The target was a DUF2141 domain-containing protein from Pedobacter.

Target sequence: MKQIIKSIAIIIMVISLTNLKSFGQEALNIKVSNIKINSGKIIVEIYNAKNNWLKTPFRKVVLLTNQEVQTASFQVPYGNYAVTIYQDLNSNGETDMNFIGIPKEPVGFGNNYKPFGEPKYESCLIAFTATLKPQEIKLYKVF

Starting nanobody, numbered sequentially along the chain: QVQLVESGGGLVQPGRSLRLSCAASGYDLSLGPSAWYRQAPGKQRELVASINFLRKTKYADSVKGRFTISRDNGKNTVYLQMNSLKPEDTAVYYCNVGIDSYWGQGTQVTVSS

Structure prediction before any mutation:
């Protein structure tokens, strides 16, 4: 009786583990273009809940600026994600105390949305599905 | 005409909290950056905290973990929550907003036994 219970528990655990691996961690790839070469770093953030919008990203990827084009890759379930990107030009650290809150840094948003002021969550959403077309977000300067 | 009305300063004991408010009129705070600066007697004005249009924040090392800047777009107001106040936080605190750099008149914060 104890051996049968242990065998059932092992089978249930194996089934649970294989189901976890079969659910929904897919590569969400976002090509980032128009990068200012050799200038700071690219911060790509995705959000999966409006309550966390512009507060706590669900995932974050940091990209180099050694090319005009880079790709961010996220291992995430299918679903809706709002995308924000900025090029943090001042990562060299000399003037962190003089942060001016900067519209001059290049930015980008899901759907290549260009907000006037603070971006809206719904406008930055992309639907990540198995048939999602290749995503490219072109950085631009707000000013 | 841009106007900034700062409030929330005062005299408090060490270890207590204050919340500063900067209510803006004539300028929409969601369009650009906002910041809090402070100036203690005999010292240069220094950046304390800033928040940009993406709500990214920066803090002076001396206040990290104790102070929090935030923006309420509905009230067109930027806040500075100041926790665990120390005597060295004593200063006049100034609100600064926008790319054109509009300044408030300042509010006194005094931390003393």
């Amino acid at each position: 009786m104890k051996q049968i219970i242990k065998s059932i528990a092992i089978i249930i655990m194996v089934i649970s583990l294989t189901n976890l691996k079969s659910f929904g961690q897919e590569a969400l790839n976002i090509k980032v273009s128009n990068i200012k070469i050799n200038s700071g770093k690219i911060i790509v953030e995705i959000y999966n809940a409006k309550n966390n919008w512009l507060k706590t990203p669900f995932r974050k990827v940091v990209l180099l600026t050694n090319q005009e084009v880079q790709t961010a890759s996220f291992q995430v379930p299918y679903g809706n994600y709002a995308v924000t990107i900025y090029q943090d030009l001042n990562s060299n650290g000399e003037t962190d105390m003089n942060f001016i809150g900067i519209p001059k840094e290049p930015v980008g948003f899901g759907n290549n949305y260009k907000p006037f002021g603070e971006p809206k969550y719904e406008s930055c959403l992309i639907a990540f599905t198995a048939t999602l077309k290749p995503q490219e977000i072109k950085l631009y300067k707000v000013f | 005409q841009v106007q900034l009305v700062e409030s929330g300063g005062g005299l408090v004991q060490p270890g207590r909290s204050l919340r500063l408010s900067c209510a803006a009129s004539g300028y929409d705070l969601s369009l650009g950056p906002s910041a809090w600066y402070r100036q203690a007697p005999g010292k240069q004005r220094e950046l304390v905290a800033s928040i940009n249009f993406l709500r990214k924040t920066k803090y002076a090392d001396s206040v990290k973990g104790r102070f929090t800047i935030s923006r309420d777009n509905g009230k067109n107001t930027v806040y500075l929550q100041m926790n665990s106040l120390k005597p060295e936080d004593t200063a006049v605190y100034y609100c600064n907003v926008g790319i054109d750099s509009y300044w408030g008149q300042g509010t006194q914060v005094t931390v003393s036994s």

Every structure and binding outcome here was predicted by computation rather than measured.

The first candidate changed the binder's leucine 31 to arginine and isoleucine 99 to tyrosine, and it ranked higher than the starting design. In CDR1, Leu31 had only grazed the target's Phe116 and Gly117, whereas Arg31 rested against both. In CDR3, Ile99 had lain against the target's Pro103 and Phe143, while Tyr99 covered Ile102, Pro103 and Lys104.

The nanobody also shifted: its Ser50 and Asn52 left target Phe99, its Pro33 and Ser50 met target Ile102, and its Lys58 formed a salt bridge with target Asp88. The longer side chains may have reached more surface, but neither could be credited alone. This design became the parent, the one on which further substitutions were made.

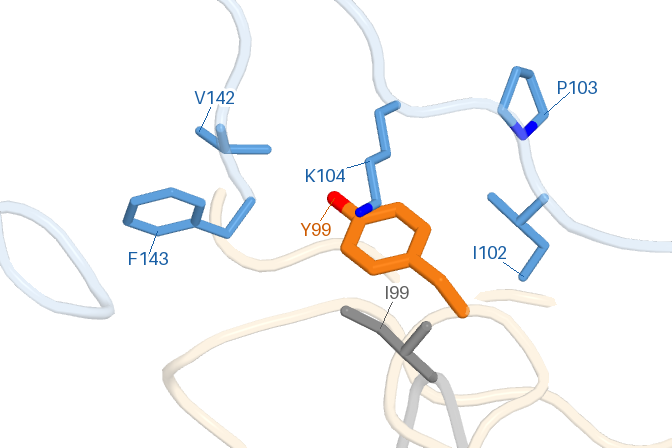
Isoleucine 99 to tyrosine near target Ile102, Pro103, Lys104 and Phe143, with the old side chain gray, the new one orange and target residues blue. Here and below, any dashes link polar atoms that lie close in one sampled model; the text goes by what most predictions agree on, which may be fewer bonds.

Changing serine 50 to aspartate and aspartate 100 to phenylalanine was predicted to weaken binding. In CDR3, Phe100 found the target's Phe143, where Asp100 had merely skimmed target residues 100 to 102. In CDR2, however, Asp50 lost the serine's contact with target Ile102, and the binder's Tyr99 left that residue too as the nanobody moved. A charge beside hydrophobic Ile102 was a plausible cost, though not an isolated one. The parent was kept.

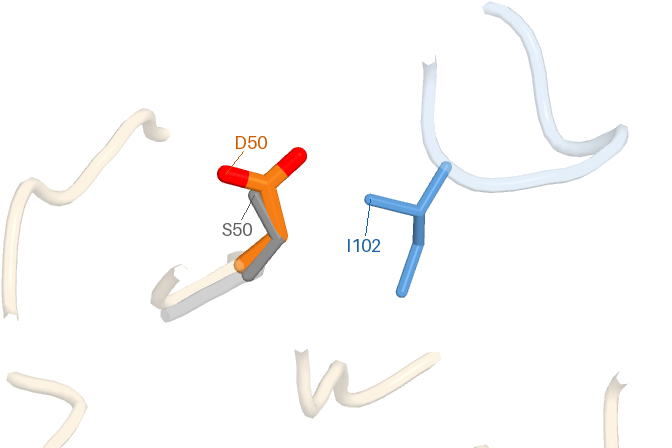
Serine 50 to aspartate beside target Ile102.

With arginine 55 to lysine and tyrosine 99 to aspartate, the next candidate scored far below the parent and was dropped. Arg55 in CDR2 had formed a salt bridge with target Glu118, and Tyr99 had covered the target loop from Ile102 to Lys104. The altered nanobody could not be placed reliably, so its contacts were unknown. Disturbing both sites at once may have left too little to hold it in position.

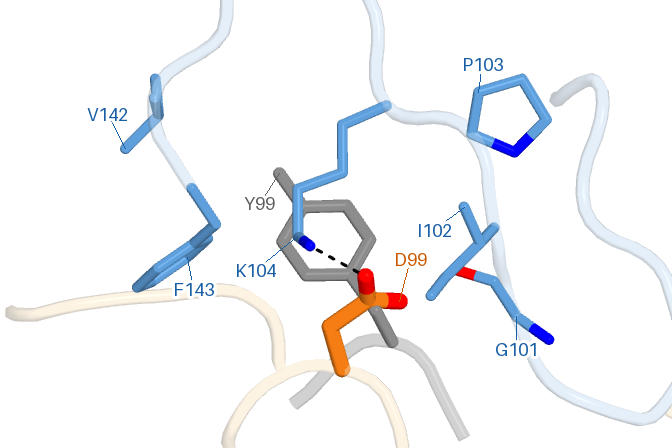
Tyrosine 99 to aspartate, shown with target Ile102, Pro103, Lys104 and Phe143.

Substituting serine 30 to threonine in CDR1 left the ranking essentially unchanged. Thr30 kept the hydrogen bond between its backbone and that of target Glu118, and added packing against Gly117 and Glu118. The extra methyl group brought no evident benefit, and serine stayed.

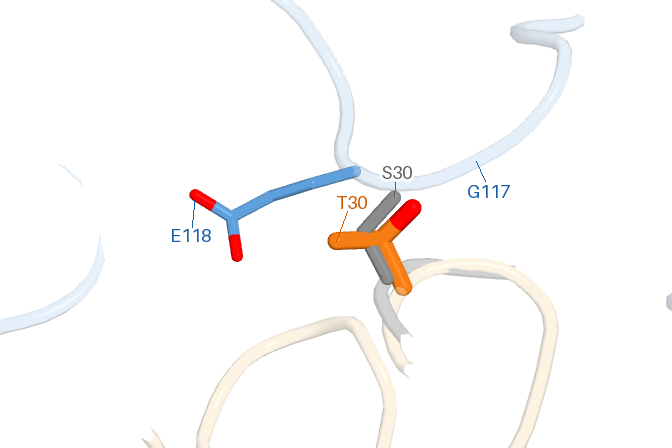
Serine 30 to threonine next to target Gly117 and Glu118.

A bulkier substitution, serine 30 to tyrosine, also scored level with the parent and was not adopted. The backbone hydrogen bond persisted, while the binder's Phe53 gained contact with target Glu118 and its Arg55 with target Leu54. Position 30 seemed to work through its main chain, which would explain why a small side chain and a large ring served equally.

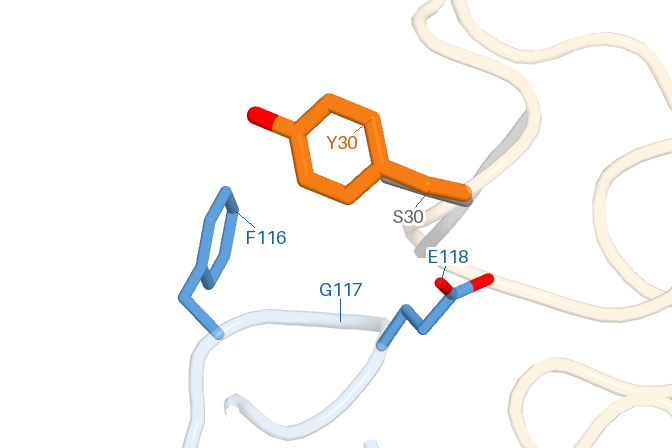
Serine 30 to tyrosine alongside target Phe116, Gly117 and Glu118.

Phenylalanine 53 to glutamine, in CDR2, was favored by the calculation and gave the new parent. The ring had touched the target's Val107, Phe109, Gly117, Pro119 and Val142, of which glutamine kept only Gly117. The binder's Arg55 gained contact with target Leu54, while the binder's own Leu54 lost target Pro119. These contacts did not explain the gain, since giving up hydrophobic packing is usually costly. Perhaps the rigid ring had fitted awkwardly despite all it touched.

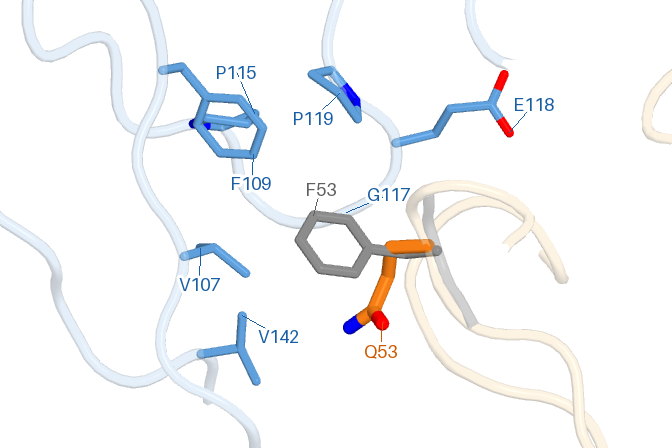
Phenylalanine 53 to glutamine among target Val107, Phe109, Gly117, Pro119 and Val142.

On its own, arginine 55 to lysine ranked lower than the parent. Arginine had leaned on target Leu54 and paired with Glu118, but lysine scarcely reached either. The binder also lost the salt bridge from Arg71 to Glu118 and the contact of Gln53 with target Gly117, while its Ser30 traded the backbone-to-backbone bond for other contacts with Glu118. Positive charge alone was apparently insufficient: arginine's reach and broad guanidinium group probably helped organize this region. Arg55 was retained.

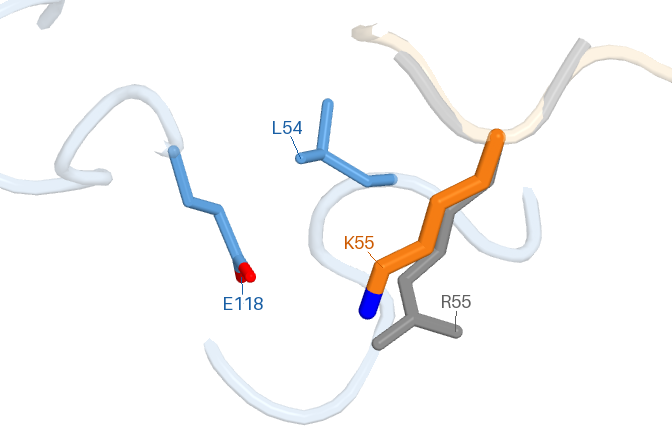
Arginine 55 to lysine with the target's Leu54 and Glu118.

The candidate combining serine 34 to aspartate with glutamine 53 to methionine was predicted to bind more tightly, and both substitutions were carried forward. Position 34 in CDR1 made no lasting target contact before or after. Met53 lay against the target's Phe109 and Val142 instead of Gly117. The binder's Ser30 added packing and a hydrogen bond to target Glu118, and its Arg31 reached target Phe143. A flexible, nonpolar side chain plausibly suited this hydrophobic patch, although an indirect contribution from Asp34 could not be excluded.

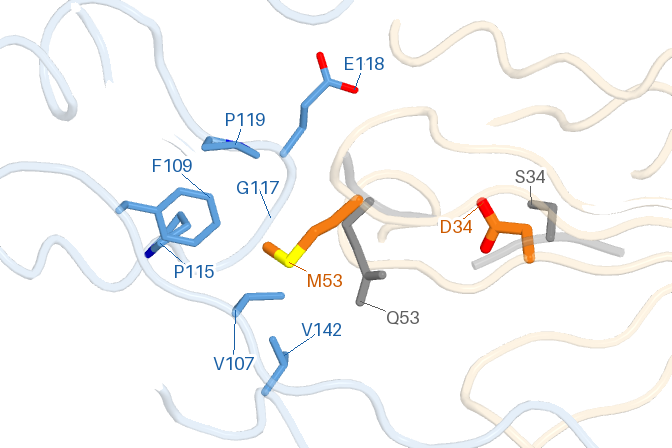
Glutamine 53 to methionine and serine 34 to aspartate, with target residues including Phe109, Gly117 and Val142.

Methionine 53 to serine together with leucine 54 to valine was strongly disfavored. Ser53 gave up the target's Phe109 and Val142 and only brushed nearby residues. The binder's Leu54 had nestled against target Thr84, Tyr86, Phe109 and Pro119, whereas valine touched just Phe109 and the target's Leu54. The binder's Arg55 also lost its packing against Glu118. Shortening these CDR2 neighbors likely stripped away much of the hydrophobic contact, though their separate shares were unknown. The parent stood.

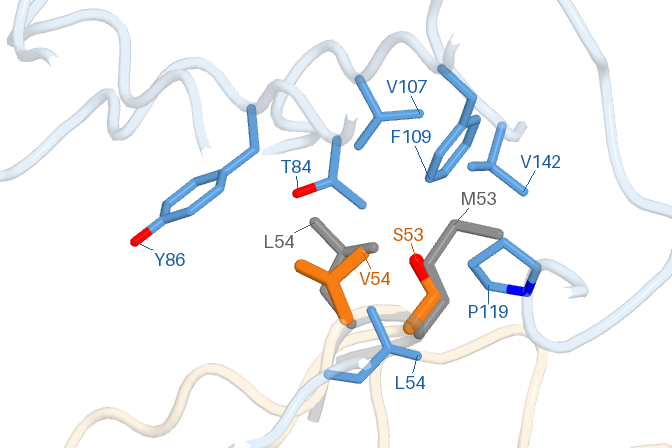
Leucine 54 to valine and methionine 53 to serine near target Thr84, Tyr86, Phe109, Pro119 and Val142.

Pairing serine 30 to aspartate with aspartate 100 to serine made no appreciable difference to the ranking. Asp30 preserved the hydrogen bonding to target Glu118 and added contact with Gly117. Position 100 had no stable partner in either form, although neighboring Tyr99 gained a hydrogen bond to the backbone of target Pro103. Neither substitution was kept.

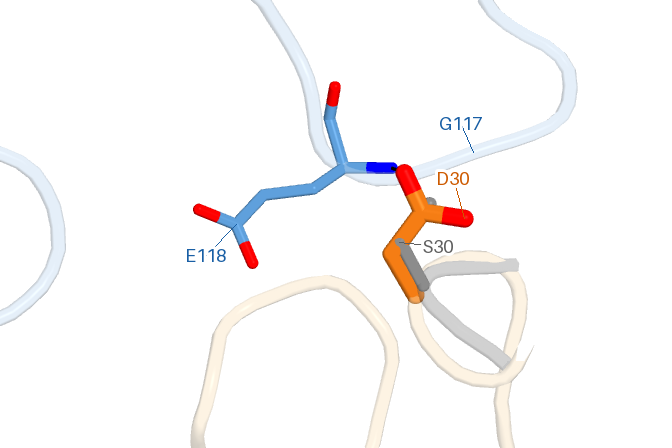
Serine 30 to aspartate beside target Gly117 and Glu118.

The candidate carrying serine 50 to isoleucine was predicted to bind more weakly and was set aside. Ile50 still touched target Ile102 and also reached Met97, but the binder's Met53 came away from target Phe109. Added bulk here may have cost a more useful contact elsewhere. Together with the earlier aspartate candidate, this suggested a preference for a small, neutral residue at position 50.

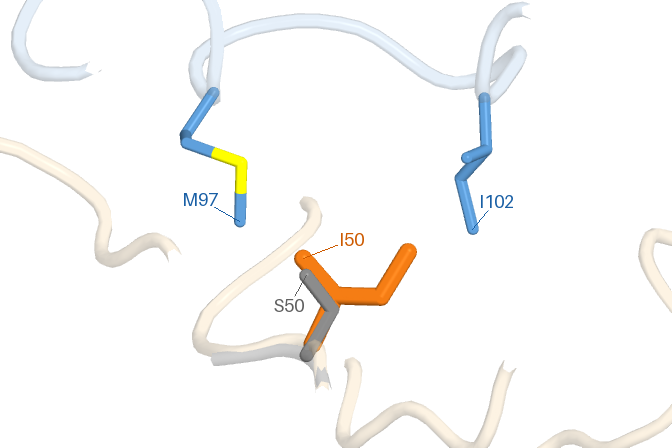
Serine 50 to isoleucine with target Met97 and Ile102.

Tried alone, serine 30 to aspartate ranked alongside the parent, which stayed in place. Again the hydrogen bonds to target Glu118 survived and contact with Gly117 appeared. Even a negative charge near that glutamate was tolerated, consistent with an interaction directed mainly at its backbone.

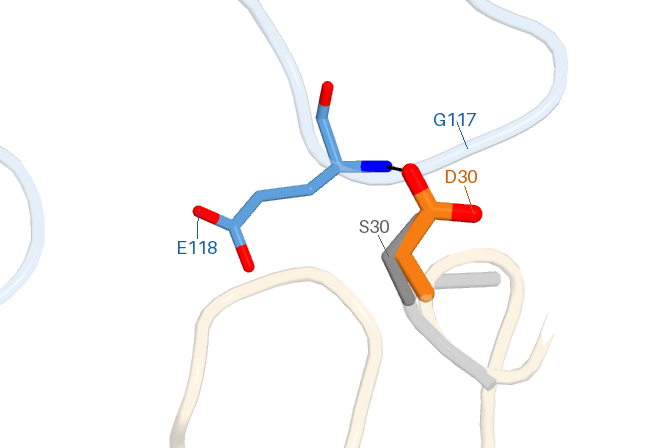
Serine 30 to aspartate as a single substitution, near target Gly117 and Glu118.

The other half of that pair, aspartate 100 to serine, was likewise neutral and was not retained. Neither side chain engaged the target steadily. New contacts joined the binder's Pro33 to target Phe143 and its Glu46 to target Asn98, and Tyr99 hydrogen-bonded to the backbone of target Ile102, all without a predicted gain. The pair's flat result therefore did not appear to hide opposing effects.

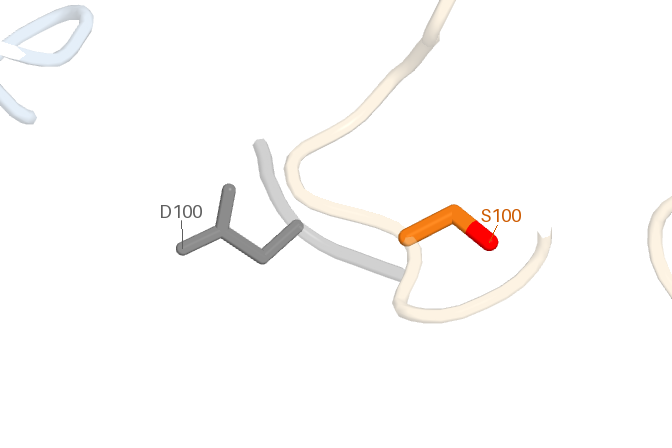
Aspartate 100 to serine, with no target residue near enough to be drawn.

Next came aspartate 28 to lysine with serine 30 to aspartate, which scored neither clearly above nor below the parent. Lys28 in CDR1 lost the aspartate's faint touch on target Gly117, Asp30 behaved as before, and the binder's Lys58 met target Asn90. Position 28 probably lay too far out for a charge reversal to matter. The parent was unchanged.

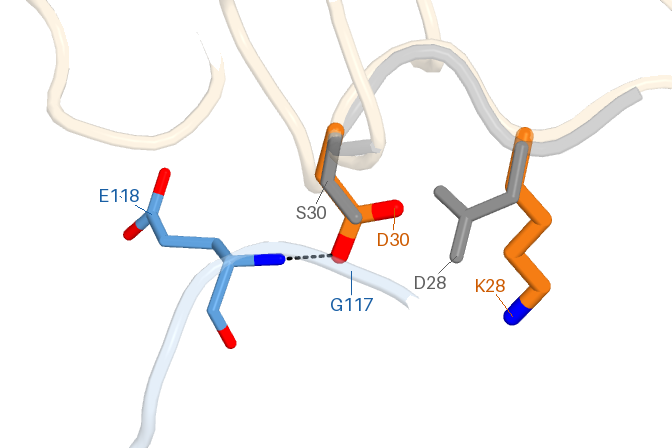
Serine 30 to aspartate and aspartate 28 to lysine, shown with target Gly117 and Glu118.

The calculation was indifferent to leucine 29 to valine. Neither version of this CDR1 residue made a sustained contact with the target, which presumably explained why shortening it had so little effect. Leucine remained.

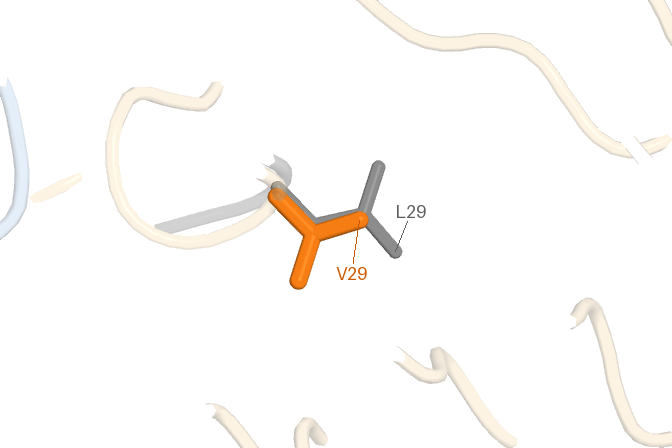
Leucine 29 to valine, with no target residue within drawing distance.

Methionine 53 to leucine ranked about equal to the parent and did not replace it. Leucine rested on target Pro119 rather than on Phe109 and Val142. The patch thus seemed to accept medium-sized nonpolar side chains in more than one arrangement.

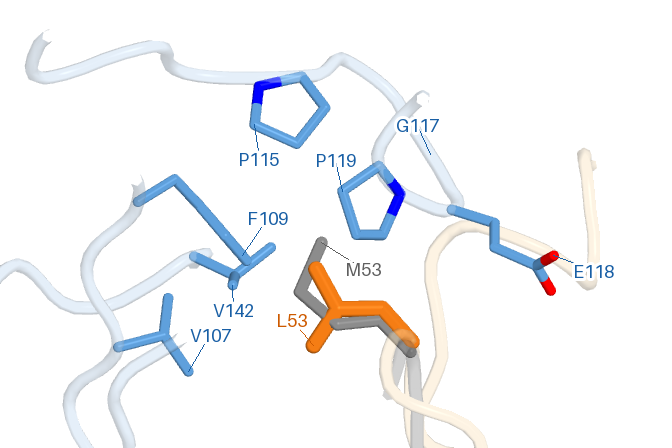
Methionine 53 to leucine among target Phe109, Pro119 and Val142.

The best design overall was the eighth candidate, which ranked far higher than the starting nanobody and had a confidently predicted interface. Its net substitutions were leucine 31 to arginine, serine 34 to aspartate, phenylalanine 53 to methionine and isoleucine 99 to tyrosine.

Final sequence: QVQLVESGGGLVQPGRSLRLSCAASGYDLSRGPDAWYRQAPGKQRELVASINMLRKTKYADSVKGRFTISRDNGKNTVYLQMNSLKPEDTAVYYCNVGYDSYWGQGTQVTVSS

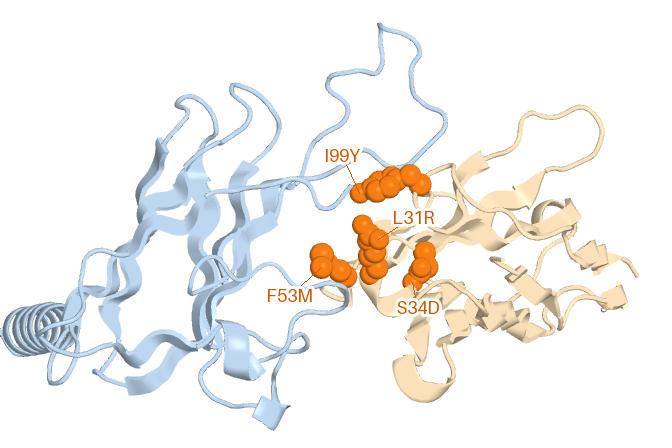
The whole final complex, with the target pale blue, the binder pale orange and the side chains that differ from the start as orange spheres.

Against this target, the predictions favored a hydrophobic center in CDR2 bordered by charged and polar contacts. The binder's Leu54 sat against target Thr84, Tyr86, Phe109 and Pro119, and methionine or leucine served best at position 53. Target Glu118 was held by the binder's Arg55, Arg71, Asn73 and the backbone of residue 30. The binder's Lys56 paired with target Glu45, and its Lys58 with Asp88 and Glu105, though among these salt-bridging residues only Arg55 was varied. Large side chains at binder positions 31 and 99, arginine and tyrosine, were favored as a pair and ended up covering target Ile102, Lys104, Val142 and Phe143. The binder's Pro33, Leu47 and small Ser50 also gathered around Ile102.

The predictions argued against lysine at binder position 55, phenylalanine at 53 and isoleucine at 50, and strongly against shortening 53 and 54 together. Aspartate at 50 or 99 was suspect, but appeared only alongside other substitutions. Positions 28, 29 and 30 tolerated what was tried, as position 100 tolerated serine, without any predicted gain in binding.